# Side-chain swaps in a minibinder for a NUDIX protein

The target is a NUDIX domain-containing protein from Chloroflexota.

Target sequence: MDQGGGRTWDGRPVSPEPPYGATVVVYRRGVGGVEFLVLHRAHEGVGYEGEWAWTPPSGARYPGEPIEECAARELREETGLTLPLERTGYGDERWYVYMAEAEPGDEVRLGEEHDRCEWVGAEEAIRRCLPEQVSAPLRSVARDLEVDGC

Starting binder sequence: SDLSELSEDNFDRLEELEHRLRRFMRELDEGGIEYSEELEREFFEILEAIHEVMENMPDDEESRERKRKMRVAMKDYLNQFIMKYALSEEQRQQ

This is the structural model for those sequences.
């Protein structure tokens, strides 16, 4: 049933007002430096490497959903992780950017939207996540963490 | 039987709509198409059409699995569409 007040997908509304969603830049500290979690989207096929193939955890907000709750929900749905979120100064009123530190023992359990994930250094994460607006949050957080490779 | 034919029609229609959704999204990416309310309306009309077909599908195992896979694709394309146009303005400011 249509919920009114906004567009729906599969009977669920999406927010008609900003912020429209959030990105969560998940990183961890390993022996070789800081690594970032990037997710490969499933429905273009395992071999697709074009634009929008790889993204950090991200997704759209429900109407009335607090944006931090949206970020935590998308992180949990896409990766199975529950981590303390830190709001960054990046993004804008339309799309928020959070960062979250994972521990080396945290295991990713992908949701059905993604068929694989990788922990990669900043340079590779930025190169792989296309177009540039997808990689921009990674670049910004990587710079704040003083990681080479921007 | 008539029930078998209705089930095949729903599967065929869902496949047709999925191809339309995939084509729509590829054109957005390849064409650099700017946001408009009409573009957004078209996107959500495709999703609503898919939802309507799925609501009319029977509650058997094959249909449930097909709907589950379709919902995964719909959520993925929804997130992409929203993110694409929410982030476009930030990119222009750089």

Every structure here is a model, and every outcome is a prediction drawn from scoring the modeled interface, not a measurement.

## Contacts along the binder's three helices

The first candidate, I82V, ranks level with the starting design, which remains the baseline. In binder helix 3, isoleucine and the shorter valine both rest against target Y20 and A60, so the extra carbon appears dispensable. Elsewhere, binder H51 loses its packing against target D10.

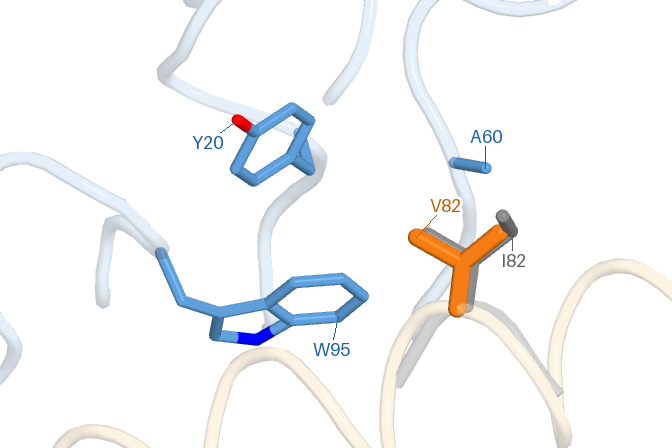
The I82V swap near target Y20, A60 and W95, with the old side chain gray, the new one orange and target residues blue. Here and below, any dashes link polar atoms that lie close in one sampled model; some don't hold up in repeat predictions, and the text doesn't count them.

D76S, also in helix 3, is predicted to stabilize the complex and becomes the baseline. The aspartate forms a salt bridge with target R41 and a hydrogen bond with target H43, but lies close to the like charge of target E113. Serine gives up those bonds while keeping the backbone hydrogen bond to R41 and the packing against H43. A small, neutral residue plausibly fits better here, with relief from repulsion offsetting the lost bonds.

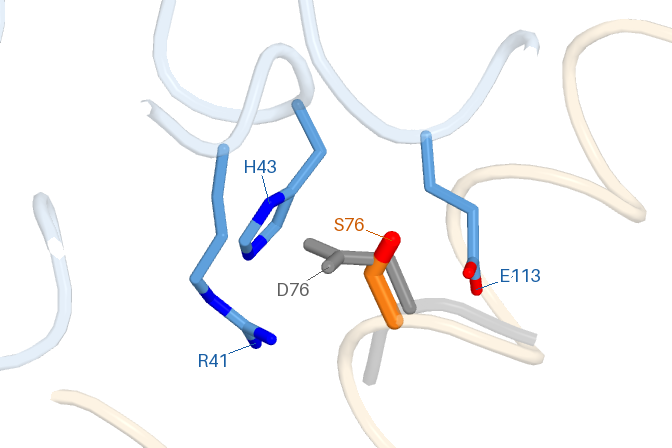
The D76S swap with target R41, H43 and E113.

Pairing E37L with H51R in helix 2 leaves the score essentially unchanged, and neither swap is kept. L37 reaches target D2, where the glutamate has no lasting partner. H51 only grazes target D10 and G11, and arginine likewise skims T8, W9 and G11, finding no firm use for its charge.

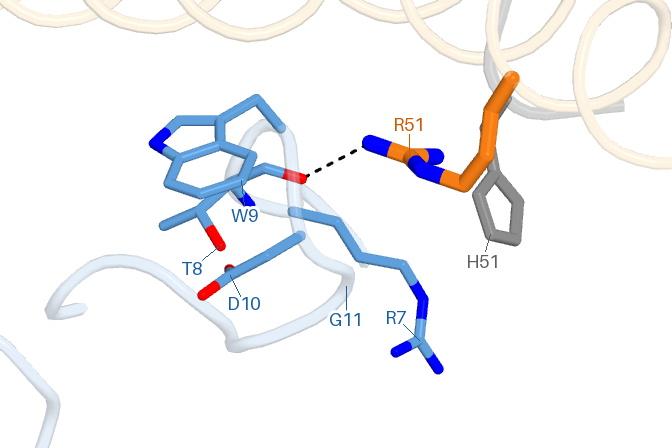
The H51R swap beside target residues R7 through G11.

R26H, in helix 1, is computed to be neutral, so the baseline stands. Arginine's salt bridge with target E44 becomes a hydrogen bond from histidine. Either polar partner seems adequate for this loop glutamate.

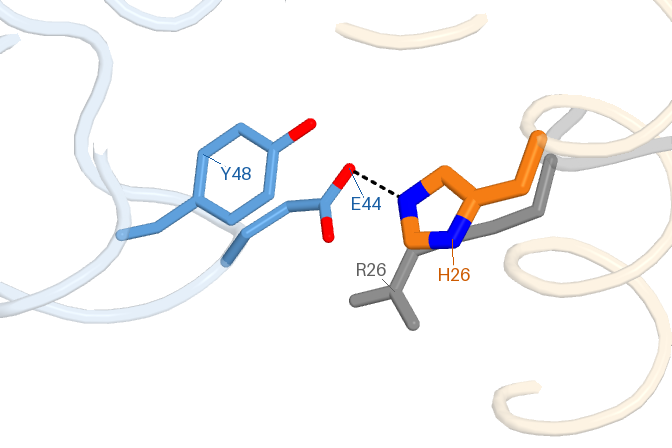
The R26H swap with target E44 and Y48.

The helix 3 candidate Q80M is inferior by the score and is dropped. Glutamine hydrogen-bonds to target R41 while lying against target W52. Methionine preserves the tryptophan contact, but has no amide oxygen to offer the arginine. That loss is the likely cost, even though binder S76 gains hydrogen bonds to R41 and H43.

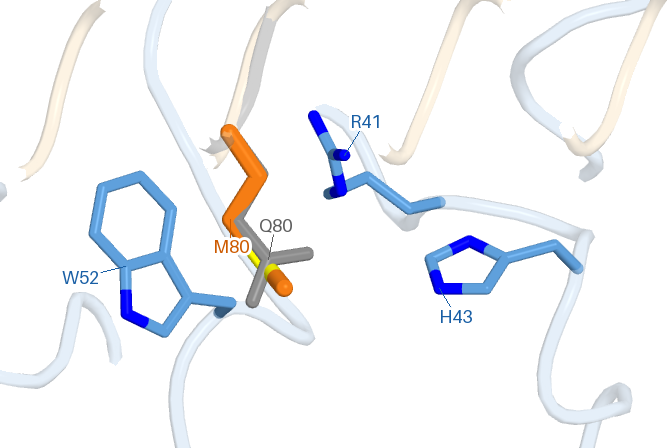
The Q80M swap with target R41, H43 and W52.

N79W with S88K, both in helix 3, ranks alongside the baseline and is not retained. N79 touches target G59 and hydrogen-bonds to the backbone of A60. Tryptophan instead spreads across target R41, W52, T55, S58, W95 and V134, with a hydrogen bond to S58, while K88 merely brushes target R94. Binder Q80 loses its bond to R41, however, and S76 trades its backbone bond to R41 for another hydrogen bond. The added burial may be offset by this disturbance.

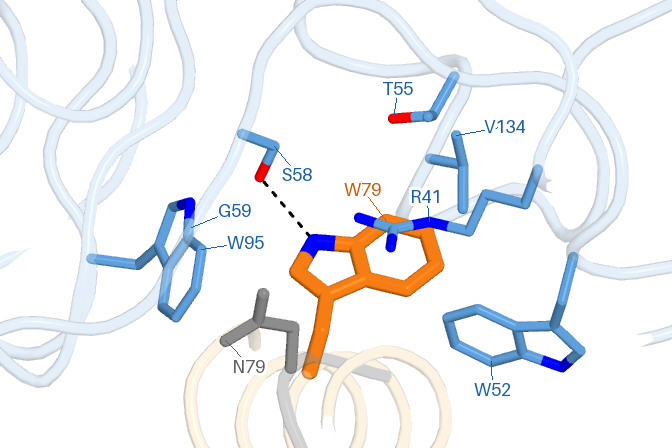
The N79W swap among target R41, W52, T55, S58, G59, W95 and V134.

## Helix 2 and the C-terminal end of helix 3

On its own, E37L makes no appreciable difference to the score and is set aside. Neither glutamate nor leucine holds a contact with the target. The earlier contact with target D2 does not recur, suggesting that it is incidental.

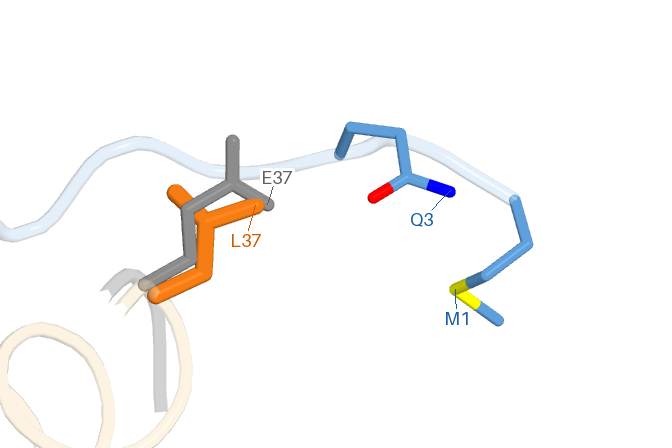
The E37L swap with target M1 and Q3.

The candidate carrying L87H and E89W ties with the baseline, which stays. L87 lies against target W95 and Q133, whereas histidine contacts and hydrogen-bonds to target D92. The backbone of binder M83 picks up a bond to Q133, and position 89 only grazes target R94 with either side chain. New polar contacts may make up for the lost leucine packing.

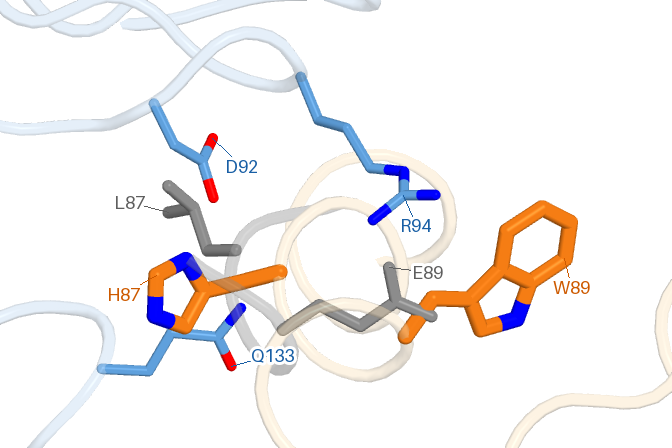
The L87H and E89W swaps with target D92, R94 and Q133, with the old binder overlaid on the new pose.

E37P together with Q91A is computed to be neither favorable nor unfavorable, and is not carried forward. Position 37 stays clear of the target, and A91 makes only slight contact with target R94, where glutamine has no stable partner. Binder N79, I82 and A86 gain contacts with target E113, A60 and Y20, respectively, to no net effect.

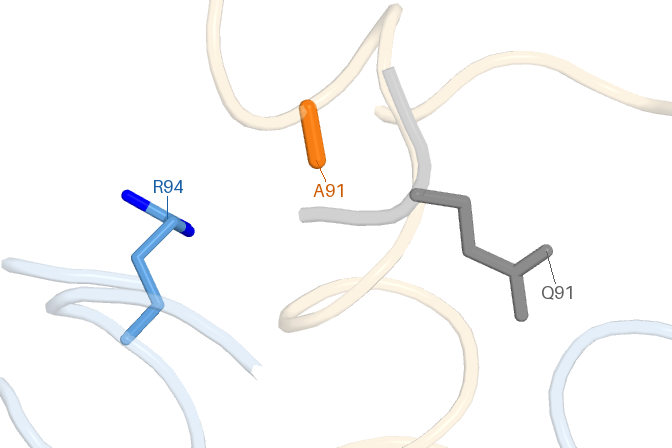
The Q91A swap near target R94, with the old binder superposed on the new pose.

F44L, in helix 2, ranks no better or worse, leaving the baseline in place. Phenylalanine leans on target V14, while the smaller leucine makes no persistent contact. Binder N79 also loses its bond to the backbone of target A60. Neither interaction appears essential.

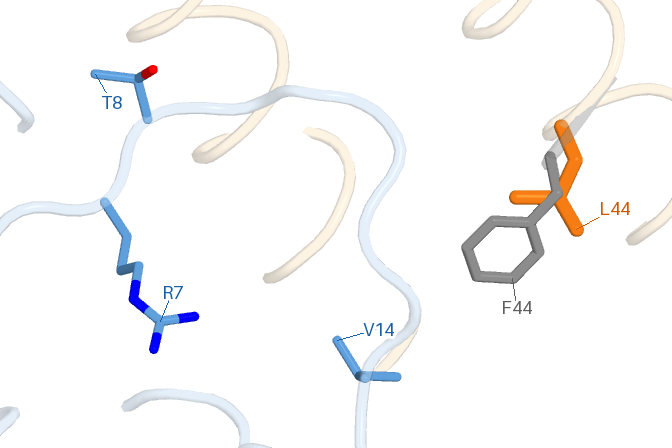
The F44L swap with target R7, T8 and V14.

## The R41 region and the target's N-terminal loop

S76Q is predicted to destabilize the complex and is discarded. Glutamine keeps serine's backbone bond to target R41, presses against target R41, H43 and E113, and hydrogen-bonds to the backbones of the latter two. Elsewhere, binder M74 loses contact with target W9. The added contacts do not explain the decline, though a longer side chain may crowd this spot and shift helix 3.

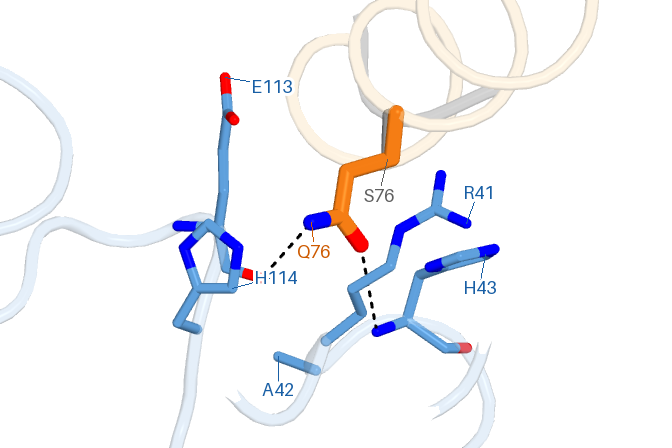
The S76Q swap with target R41, A42, H43, E113 and H114.

With F44R, the score holds steady and the baseline is unchanged. Arginine gives up phenylalanine's contact with target V14 and only skims target Q3 and G6, while binder L78 parts from target W9. As with leucine, removing the ring carries no evident penalty.

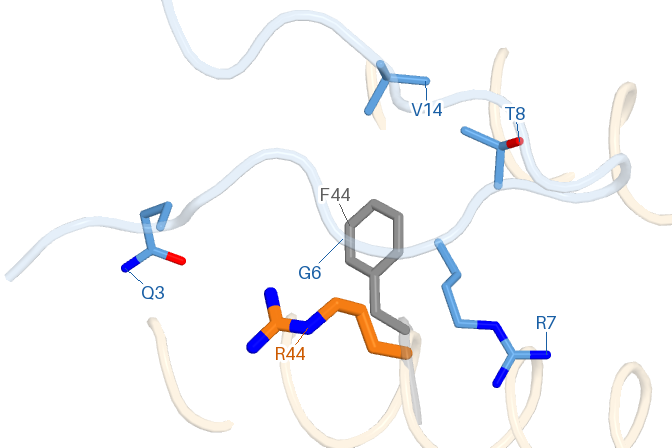
The F44R swap with target Q3, G6, R7, T8 and V14.

Q91M scores on a par with the baseline and is not adopted. Unlike glutamine, methionine settles against target R94, and binder I82 gains a contact with target A60. Packing at this far end of helix 3 seems to count for little.

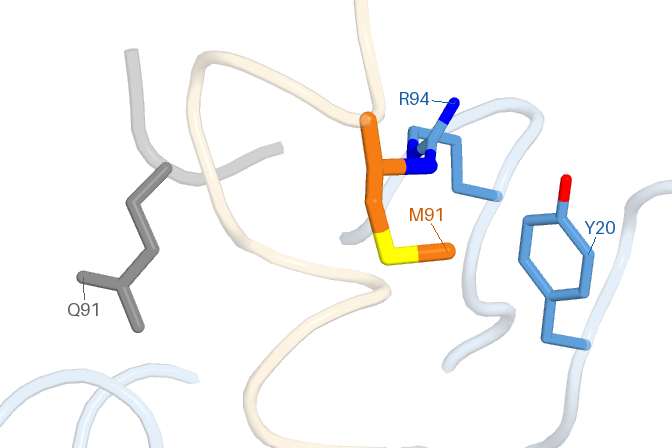
The Q91M swap with target Y20 and R94, with the old binder overlaid on the new pose.

Combining S76E and Q94W is computed to be unfavorable, and both are dropped. Compared with serine, glutamate adds a salt bridge to target R41 and hydrogen bonds to target H43, but also puts a negative charge against target E113. Binder position 94, in the terminal loop, has no lasting target contact before or after. The swaps are not separated, but the result fits the earlier pattern at position 76, where both aspartate and glutamine trail serine.

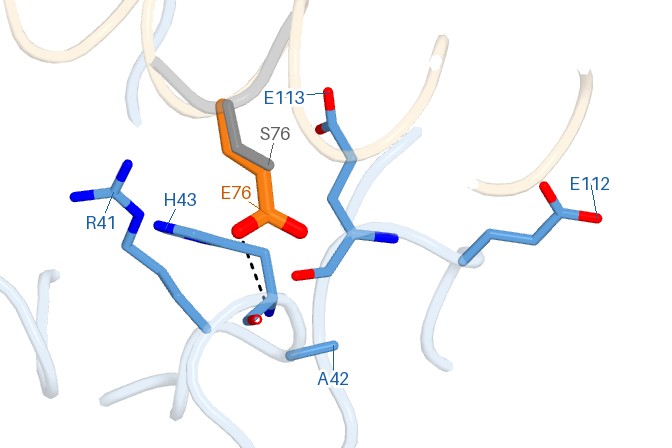
The S76E swap with target R41, A42, H43, E112 and E113.

F44Y with E55D, both in helix 2, is superior by the score, and the pair joins S76 in the baseline. The ring at position 44 moves from target V14 to target G5, G6 and R7, where glycines leave backbone exposed for a flat side chain to lie against. D55 forms a salt bridge with R7, whereas E55 has no steady partner. Binder L78 loses its contact with V14, and N79 its bond to target A60. A better hold on the N-terminal loop is a plausible explanation, but neither swap can be credited alone.

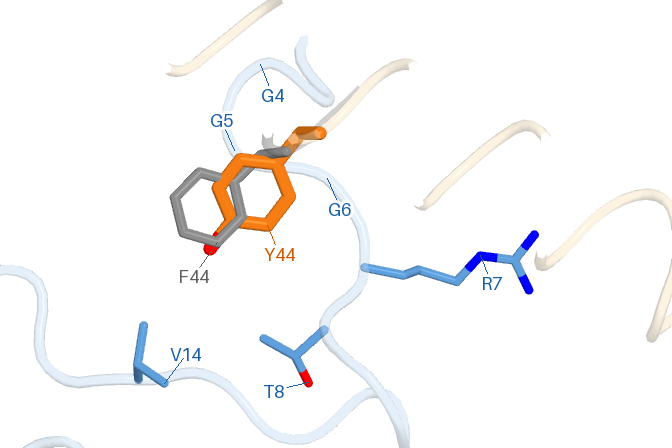
The F44Y swap with target G4, G5, G6, R7, T8 and V14.

## Helix 3 beside target Y20 and R94

L87S ranks even with this baseline and is not kept. Serine abandons leucine's packing against target W95 and Q133 and only brushes target D92 and R94. As in the L87H candidate, the backbone of binder M83 gains a hydrogen bond to Q133, which may compensate.

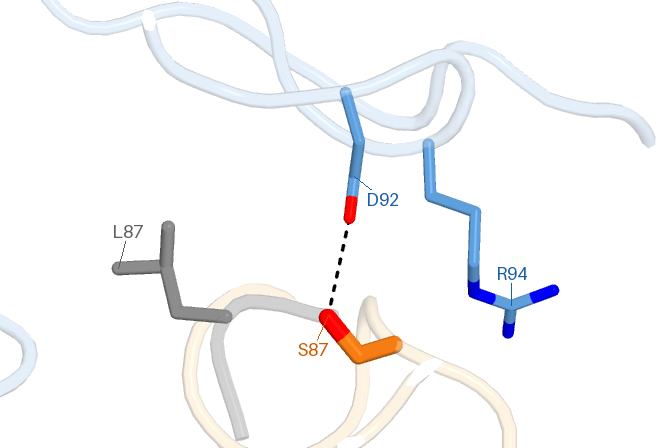
The L87S swap with target D92 and R94, with the old binder superposed on the new pose.

Y85W ranks worse, so tyrosine stays. Y85 makes only glancing contact with target R94, while tryptophan lies against target M1 and Y20. Binder L78 and I82 gain contacts with target V14 and A60, but binder Y44 loses its packing against target R7, and binder R22 its packing against target E44. The larger ring may win local contacts at the expense of more useful ones elsewhere.

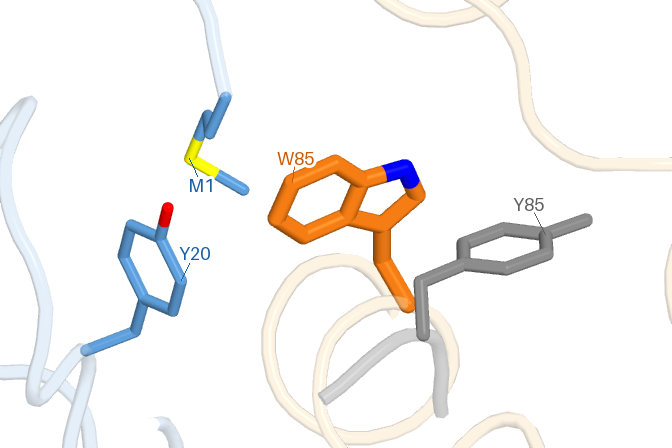
The Y85W swap with target M1 and Y20.

## The assembled interface

The best design carries F44Y, E55D and D76S. It ranks far better than the starting design, and its interface is predicted with confidence.

Final binder sequence: SDLSELSEDNFDRLEELEHRLRRFMRELDEGGIEYSEELEREFYEILEAIHEVMDNMPDDEESRERKRKMRVAMKSYLNQFIMKYALSEEQRQQ

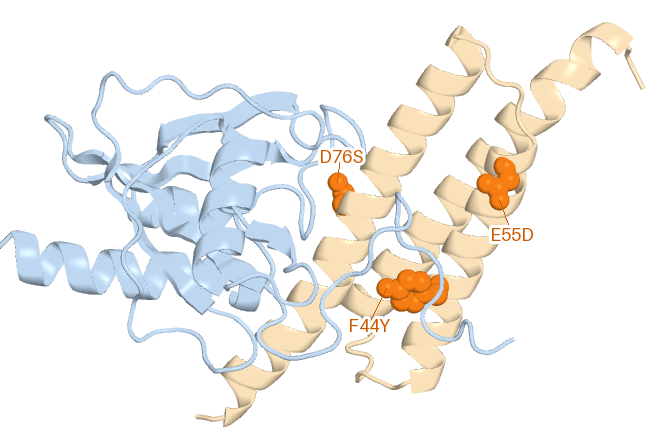
The whole final complex, with the target pale blue, the binder pale orange and the side chains that differ from the start as orange spheres.

Helix 3 carries most of the modeled interface. Binder M74 and L78 cover target W9, M83 lies against target W52 and W95, and A86 meets target Y20 and W95. Binder K75 forms salt bridges with target E77 and E113, and binder R68 with target E112. None of these binder positions is varied, so their need for nonpolar or positive side chains is inferred from structure alone.

Around target R41, H43 and E113, the predictions favor a small, neutral serine at binder position 76 and a hydrogen-bonding glutamine at 80. At the target's N-terminal loop, they favor tyrosine at 44 together with aspartate at 55, which joins binder E48 in pairing with target R7. Positions 26, 37, 82, 87 and 91 tolerate the alternatives tried.

The predictions argue against longer or acidic side chains at 76, methionine at 80 and tryptophan at 85. On this target, added contacts do not reliably improve the score, and each is best weighed against what it displaces.